The target is a DUF503 domain-containing protein from Planctomycetota.

Target sequence: MFTGSARICIHLQGVATLKEKRMIVKSVIGRLKSRFNVSAAEIDRLDNKQMAVLGIAVVSNDRTFTISQLDTILSFIYNDGRFYVGDVKKDVCAFDEF

Starting binder sequence: SADEIAERVYRSFERDVAEAMRAGVDPEEVRRRAAFYEKAIRKFREAGGSPSTRTILRHKAMQFRNFLRRKGVDEEVLERIERVERVLAER

Predicted starting complex, target first:
Amino acid sequence: MFTGSARICIHLQGVATLKEKRMIVKSVIGRLKSRFNVSAAEIDRLDNKQMAVLGIAVVSNDRTFTISQLDTILSFIYNDGRFYVGDVKKDVCAFDEF
Amino acid sequence: SADEIAERVYRSFERDVAEAMRAGVDPEEVRRRAAFYEKAIRKFREAGGSPSTRTILRHKAMQFRNFLRRKGVDEEVLERIERVERVLAER
């Protein structure tokens, strides 16, 4: 079993209110879940209108596919246009000890 | 080599930042955006040019180019960044 995870900091452009930020974040998460077999959530900076931290996770039986899926998801996030992607951390772990 | 690619990308990056500032883009905004791009160059180099760090670096270059495009920076600068993106996409 392989898991892929990423922590993605996004910076919101032209956002005036926390409500507007939350609408964008909810939209991004919804689009991710609609497009990919992914777990996604806002995981930090929940009360900050200028930034959000997204967490994503995927699972598969193949390391290369897991890496590719993470990169595809990240590309999708980078191409959204409603925000600027800042720091990104990602990791792929193996749990093959059955 | 990853060191050679990183050095090439870094020299291009320095030129792009300098030209953006000469074009009148707000220096604070340029520095803030450029910091993420520079960090991605460093991590790519530190990781020996790993596919994971190369993908992030390519996206950071693209994101910086789109920022400069929105600020009306000359096409010459944008094209130079696009060439960096192509070099990074080859592997």
């Amino acid at each position: 079993m392989f898991t892929g995870s990423a922590r993605i900091c996004i910076h919101l452009q032209g956002v005036a209110t926390l409500k507007e930020k939350r609408m964008i974040v909810k939209s991004v998460i919804g689009r991710l879940k609609s497009r990919f077999n992914v777990s996604a959530a806002e995981i930090d900076r929940l009360d900050n209108k200028q930034m959000a931290v997204l967490g994503i996770a995927v699972v598969s039986n193949d390391r290369t596919f897991t890496i590719s899926q993470l990169d595809t998801i990240l590309s999708f996030i980078y191409n959204d246009g409603r925000f600027y992607v800042g720091d990104v951390k990602k990791d792929v772990c193996a749990f093959d000890e059955f | 080599s990853a060191d050679e690619i990183a050095e090439r990308v870094y020299r291009s990056f320095e030129r792009d930042v300098a030209e953006a500032m000469r074009a009148g883009v707000d220096p604070e905004e340029v520095r803030r955006r450029a910091a993420f791009y520079e960090k991605a160059i460093r991590k790519f180099r530190e990781a020996g040019g790993s596919p994971s760090t190369r993908t992030i670096l390519r996206h950071k270059a693209m994101q910086f180019r789109n920022f400069l495009r929105r600020k009306g920076v000359d096409e010459e600068v944008l094209e130079r960044i696009e060439r960096v993106e192509r070099v990074l996409a080859e592997r």

All structures here are computed, so every effect on binding is a prediction, not a measurement.

Step 1. The starting binder is the first reference, the best design so far. Its Gln63, on helix 3, lies against the target's Tyr78, Tyr84 and Val85 and hydrogen-bonds to the Val85 backbone. Would you classify the swap Gln63 to Asn as enhancing, reducing or neutral for predicted affinity?

Result: Predicted to be affinity-reducing. The variant has no reliable placement on the target, so its contacts are unknown. Asparagine keeps the amide but is one carbon shorter, and may fail to reach the backbone.

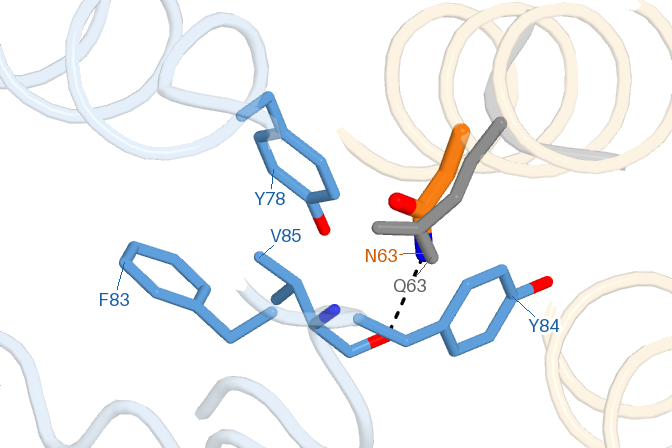
Binder Gln63 to Asn, with the old side chain gray, the new one orange, and target Tyr78, Phe83, Tyr84 and Val85 blue. These views use one predicted model apiece and draw its polar contacts as dashes; the text follows the consensus of the predictions, so the two can differ.

Step 2. On binder helix 2, Arg33 touches target Tyr84, while Phe36 rests on target His11, Tyr84 and Gly86. If Arg33 to Met and Phe36 to Gln are made together, does predicted binding suffer?

Result: Yes, binding is expected to suffer, and no dependable bound structure emerges. Losing the aromatic ring is a plausible cause, but this step cannot separate the two swaps.

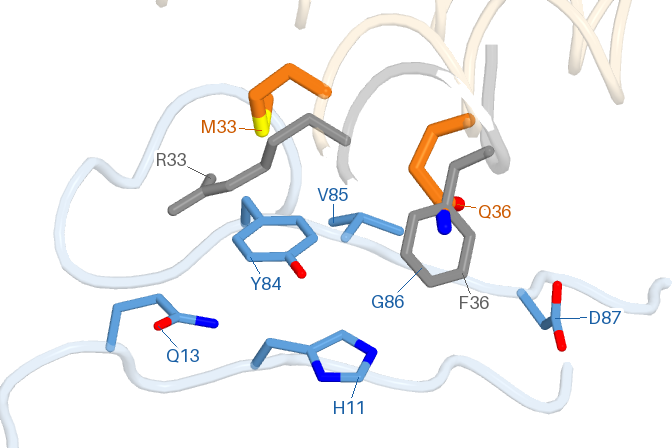
Binder Arg33 to Met and Phe36 to Gln, beside target His11, Gln13, Tyr84 and Gly86.

Step 3. Binder Phe36 still meets target His11, Tyr84 and Gly86 in the reference. Any predicted binding penalty from Phe36 to Pro?

Result: Yes, a large predicted penalty, with the binder's position left uncertain. Proline removes the aromatic surface and lacks the backbone NH that a helix uses for hydrogen bonding, so it may also distort helix 2.

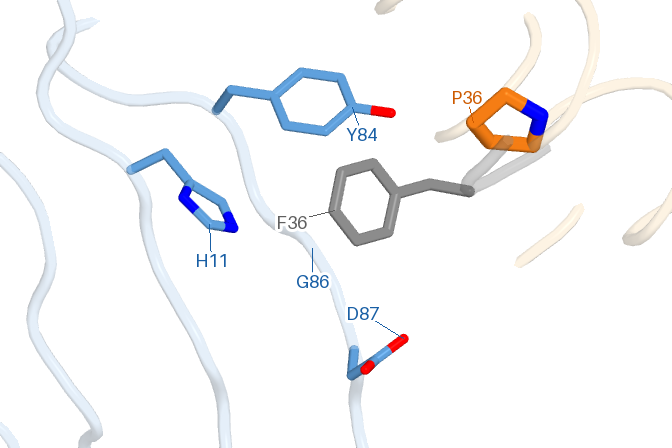
Binder Phe36 to Pro, beside target His11, Tyr84, Gly86 and Asp87.

Step 4. His59, on binder helix 3, sits against target Ser75 and Tyr78. Is His59 to Leu expected to be affinity-enhancing, affinity-reducing or neutral?

Result: Affinity-enhancing in the prediction, and this variant becomes the reference. Leu59 keeps both contacts and adds target Leu74, while binder Met62 gains a contact with target Asn79. A compact, nonpolar side chain probably suits the leucine and tyrosine of this target helix better than a polar imidazole does.

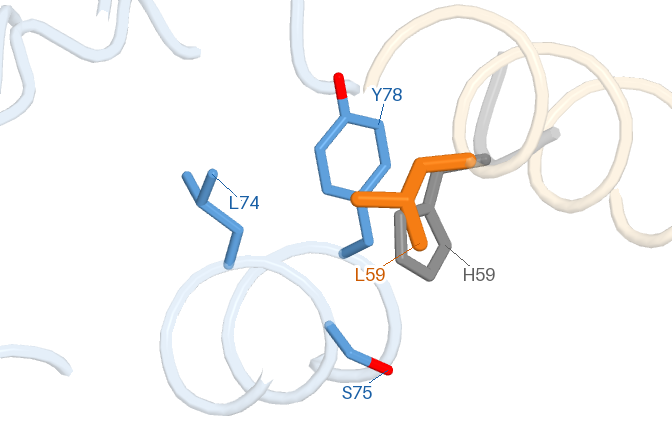
Binder His59 to Leu, beside target Leu74, Ser75 and Tyr78.

Step 5. In the new reference, binder Arg33 touches target Tyr84, makes a backbone hydrogen bond with it, and hydrogen-bonds to target Gln13. Binder Lys60 lies along target Tyr78 and hydrogen-bonds to the backbone of Val85 and Gly86. With both Arg33 to Asn and Lys60 to Arg, would modelled binding suffer?

Result: Yes, modelled binding suffers greatly, and no trustworthy complex is obtained. Asparagine may be too short for the old contacts, or arginine's broad tip may fit poorly against the target backbone. Neither swap can be blamed alone.

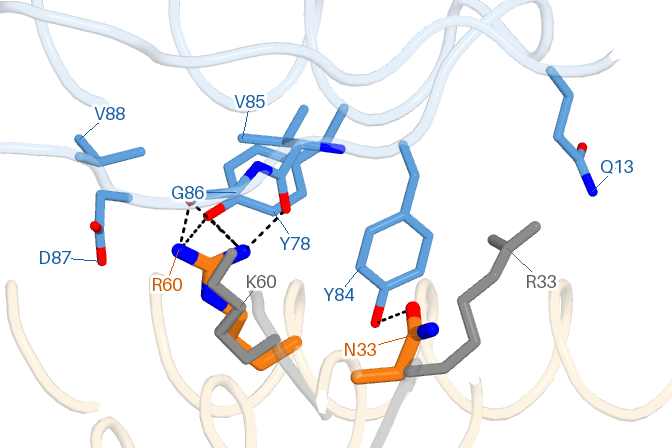
Binder Arg33 to Asn and Lys60 to Arg, beside target Gln13, Tyr78, Tyr84, Val85 and Gly86.

Step 6. Binder Leu59 nestles against target Leu74, Ser75 and Tyr78. Does Leu59 to Asp carry any computed binding penalty?

Result: Yes, a heavy computed penalty. Asp59 touches only target Tyr78, and binder Thr55, Lys60 and Met62 lose their packing with target Asp71, Tyr78 and Asn79, respectively. A short, charged side chain probably covers this partly nonpolar patch poorly and is costly to withdraw from water.

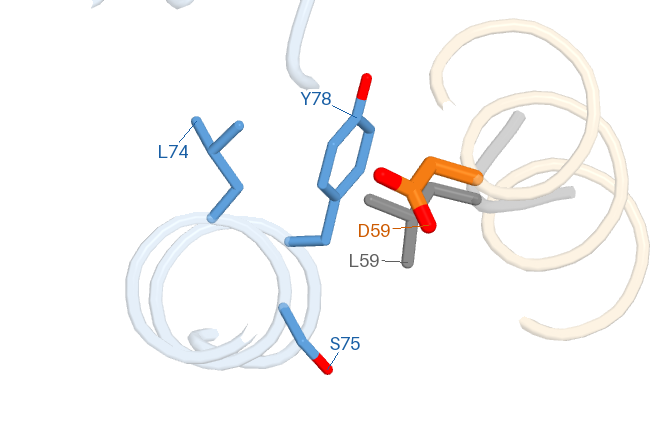
Binder Leu59 to Asp, beside target Leu74, Ser75 and Tyr78.

Step 7. Take the same binder leucine, in contact with target Leu74, Ser75 and Tyr78. How would you classify Leu59 to Trp: enhancing, reducing or neutral for predicted affinity?

Result: Predicted affinity is reduced. Trp59 retains those partners and reaches target Asp71, but binder Thr55 loses Asp71, and binder Lys60 and Met62 no longer rest against target Tyr78. The bulky ring seems to gain its contact at its neighbors' expense.

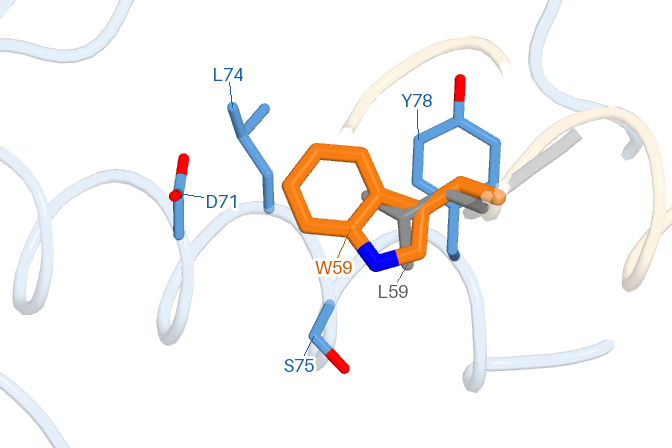
Binder Leu59 to Trp, beside target Asp71, Leu74, Ser75 and Tyr78.

Step 8. Binder Gln63 sits among target Tyr78, Tyr84 and Val85, hydrogen-bonded to the Val85 backbone. If Gln63 to Glu is made, is binding expected to suffer?

Result: Yes, predicted binding suffers severely, and the binder cannot be placed with confidence. Glutamate has nearly the same shape but replaces the amide with a charged group that cannot donate a hydrogen bond. This suggests that the site needs a neutral donor.

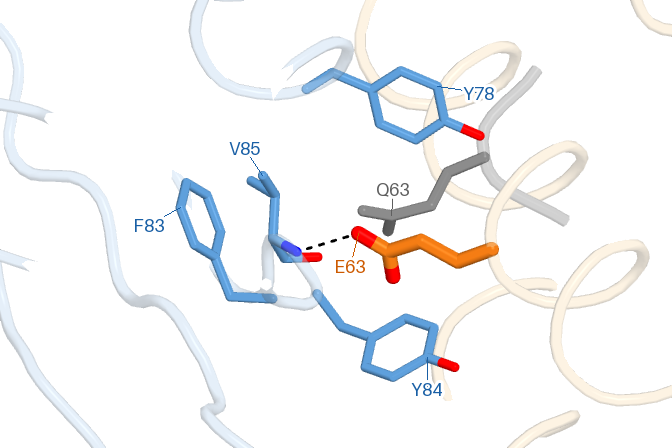
Binder Gln63 to Glu, beside target Tyr78, Phe83, Tyr84 and Val85.

Step 9. Ser52, on binder helix 3, only grazes target Lys90. Any penalty to modelled binding from Ser52 to Tyr?

Result: Yes, a penalty is predicted. Tyr52 leans on target Lys90 and hydrogen-bonds to its backbone, but binder Leu59 loses touch with target Leu74. Accommodating the ring may shift the helix away from more valuable packing.

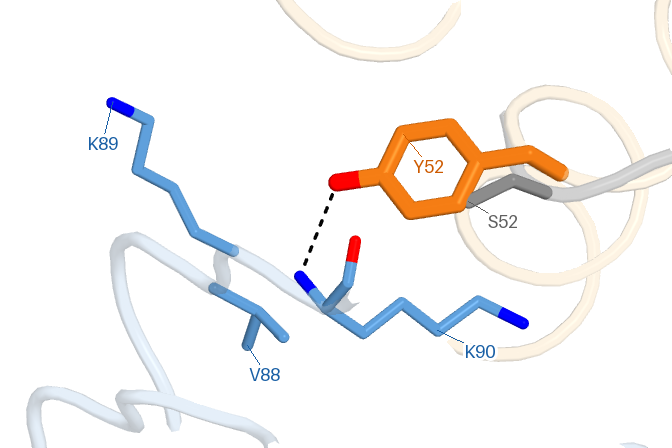
Binder Ser52 to Tyr, beside target Val88, Lys89 and Lys90.

Step 10. Farther along helix 3, binder Asn66 makes only marginal contact with target Asn79. Should Asn66 to Tyr be classed as raising, lowering or preserving computed affinity?

Result: It lowers computed affinity. Tyr66 finds no lasting partner on the target, and binder Met62 loses its contacts with target Tyr78 and Asn79. The larger side chain apparently unsettles the neighboring helical turn and offers nothing in return.

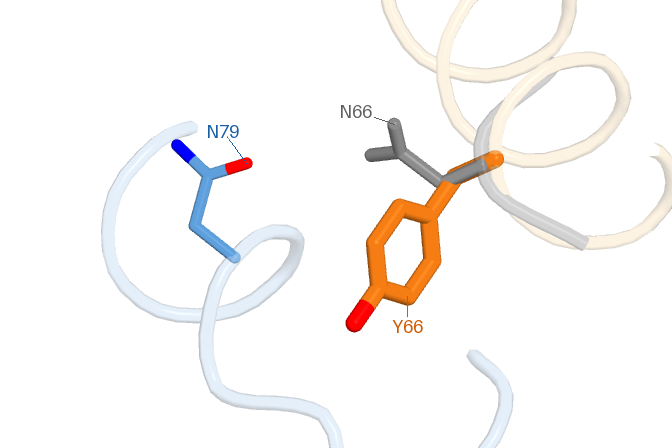
Binder Asn66 to Tyr, shown with target Asn79.

Step 11. Binder Gln63 still contacts target Tyr78, Tyr84 and Val85, with its hydrogen bond to the Val85 backbone. If Gln63 to Asn is made now that the binder carries Leu59, does predicted binding suffer?

Result: Yes, predicted binding falls far below that of the reference, again without a reliable bound arrangement. The improved packing at binder position 59 does not appear to compensate for a shorter amide side chain.

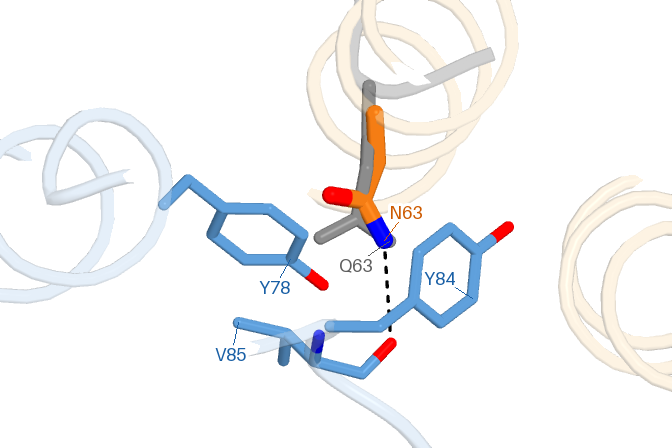
Binder Gln63 to Asn, beside target Tyr78, Tyr84 and Val85.

Step 12. The ring of binder Phe36 touches target His11, Tyr84 and Gly86. Any expected binding penalty from Phe36 to Gln on its own?

Result: Yes, a large one is predicted. Gln36 stays against target Tyr84 and Gly86 but loses His11. This swap is therefore damaging without the Arg33 swap of step 2, probably because a flexible, polar side chain cannot replace a broad, flat ring.

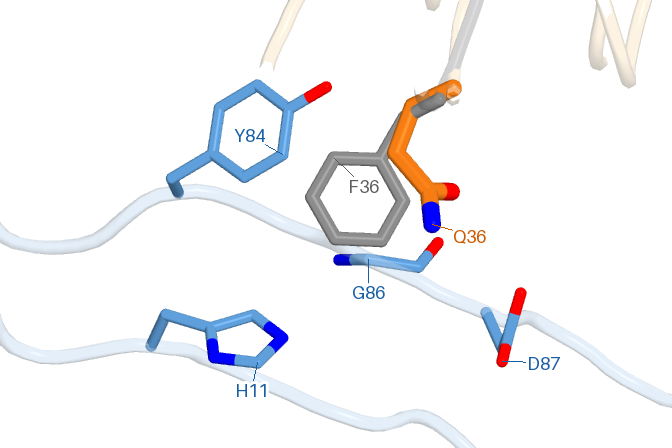
Binder Phe36 to Gln, beside target His11, Tyr84, Gly86 and Asp87.

Step 13. Binder Lys60, on helix 3, contacts target Tyr78 and hydrogen-bonds to the target backbone at Val85 and Gly86. Is Lys60 to His predicted to be affinity-enhancing, affinity-reducing or neutral?

Result: Predicted to be strongly affinity-enhancing, so His60 joins Leu59 in the reference. It lies against target Tyr78 and Gly86 and hydrogen-bonds to both Tyr78 and the Gly86 backbone, giving up the bond to Val85. The compact ring may bridge the target's helix and strand while sacrificing less flexibility than lysine and avoiding a buried charge.

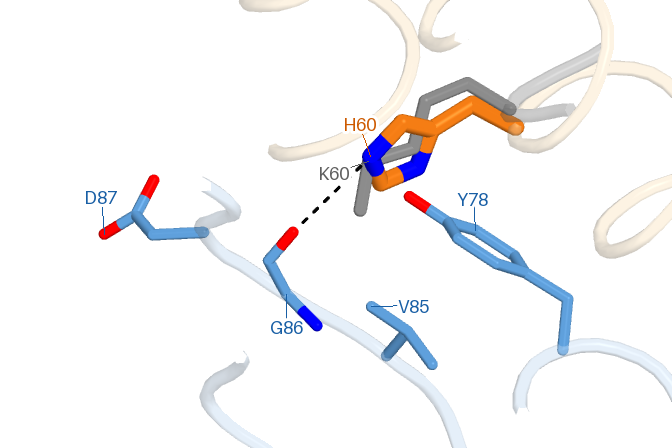
Binder Lys60 to His, beside target Tyr78, Val85, Gly86 and Asp87.

Step 14. On helix 2, binder Arg32 just brushes target Gln13 and Tyr84, and binder Phe36 now meets target His11, Tyr84, Gly86 and Asp87. If Arg32 to Trp and Phe36 to Tyr are combined, does modelled binding suffer?

Result: No, modelled binding improves, and both swaps enter the reference. Trp32 spreads over target His11, Gln13 and Tyr84. Tyr36 gives up Tyr84, keeps its other partners and adds a hydrogen bond to target His11. The extra aromatic surface, the new bond or both may be responsible, since neither swap is tested alone.

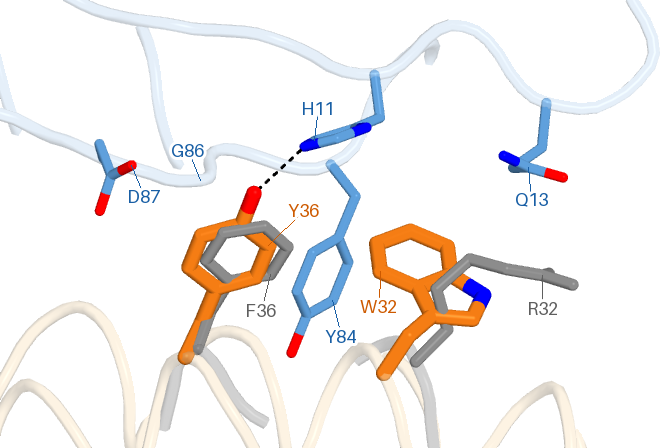
Binder Arg32 to Trp and Phe36 to Tyr, beside target His11, Gln13, Tyr84, Gly86 and Asp87.

Step 15. Binder His60 touches target Tyr78 and Gly86, hydrogen-bonding to the former and to the backbone of the latter. Any computed binding penalty from His60 to Tyr?

Result: Yes, there is a computed penalty. Tyr60 keeps the packing and the backbone bond but loses the hydrogen bond to target Tyr78, and binder Ile56 parts from target Val88. The longer side chain probably fits this space less precisely.

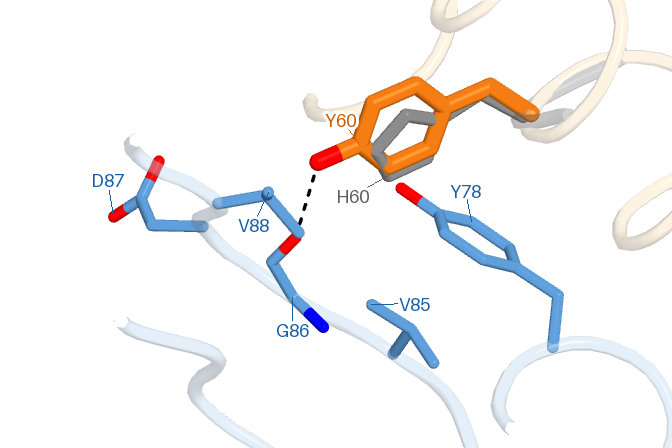
Binder His60 to Tyr, beside target Tyr78, Val85, Gly86 and Val88.

Step 16. Ile56, on binder helix 3, rests against Val88 and Lys90 of a target strand. Which describes the expected effect of Ile56 to Tyr on affinity: enhancing, reducing or neutral?

Result: Expected to be affinity-reducing. Tyr56 keeps target Val88 and hydrogen-bonds to the target backbone at Gly86, but loses Lys90. The added bond apparently does not make up for the fit of the smaller, branched side chain.

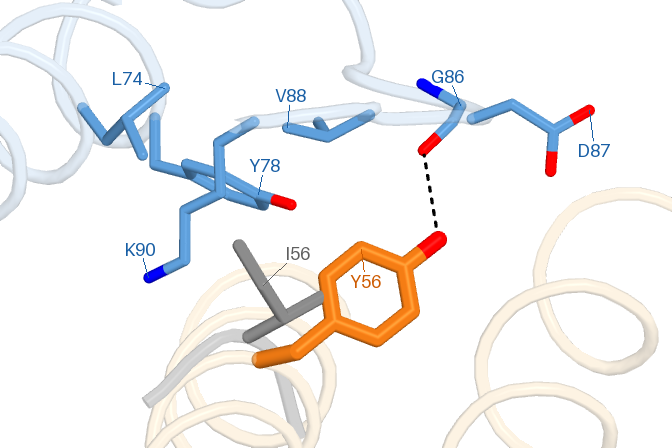
Binder Ile56 to Tyr, beside target Tyr78, Gly86, Val88 and Lys90.

Step 17. Binder Lys39, on helix 2, forms a salt bridge with target Asp87. Binder Gln63 touches target Tyr78, Tyr84 and Val85 and bonds to the Val85 backbone. Would predicted binding suffer with both Lys39 to Thr and Gln63 to Phe?

Result: Yes, predicted binding suffers badly, leaving no credible placement on the target. Threonine cannot form the salt bridge, and the phenylalanine ring cannot supply the hydrogen bond. Earlier steps make position 63 a likely contributor, but each swap's share is unresolved.

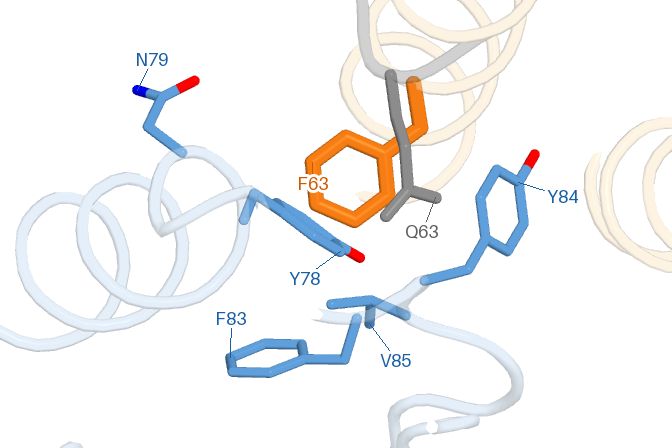
Binder Gln63 to Phe, beside target Tyr78, Asn79, Phe83, Tyr84 and Val85.

The best design is the reference from step 14, carrying Arg32 to Trp, Phe36 to Tyr, His59 to Leu and Lys60 to His. It is predicted to bind far better than the start, through a confidently modelled interface.

Final binder sequence: SADEIAERVYRSFERDVAEAMRAGVDPEEVRWRAAYYEKAIRKFREAGGSPSTRTILRLHAMQFRNFLRRKGVDEEVLERIERVERVLAER

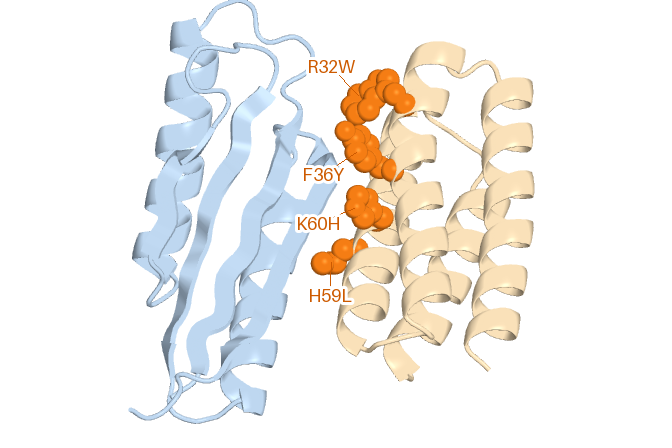
The final complex, with the target pale blue, the binder pale orange, and side chains that differ from the start as orange spheres.

Against this target, the predictions favor a close fit of binder helix 3 around target Tyr78 and the nearby strand. That means a medium-sized nonpolar leucine at binder position 59, a histidine at 60 linking target Tyr78 to the Gly86 backbone, and a glutamine at 63 with the reach and neutral amide to bond to target Val85. Binder Thr55, Ile56 and Met62 supply the surrounding packing.

On binder helix 2, the predictions favor an aromatic ring at 36, with Tyr36 and Trp32 together covering target His11, Gln13 and Tyr84. Binder Arg33 and the Lys39 salt bridge to target Asp87 are retained, though neither is tested alone.

The predictions disfavor proline or glutamine at binder position 36, negative charge at 59 or 63, and a shorter side chain at 63. They also disfavor tryptophan at 59 and tyrosine at 52, 56, 60 or 66, where added bulk costs existing contacts even when it makes new ones.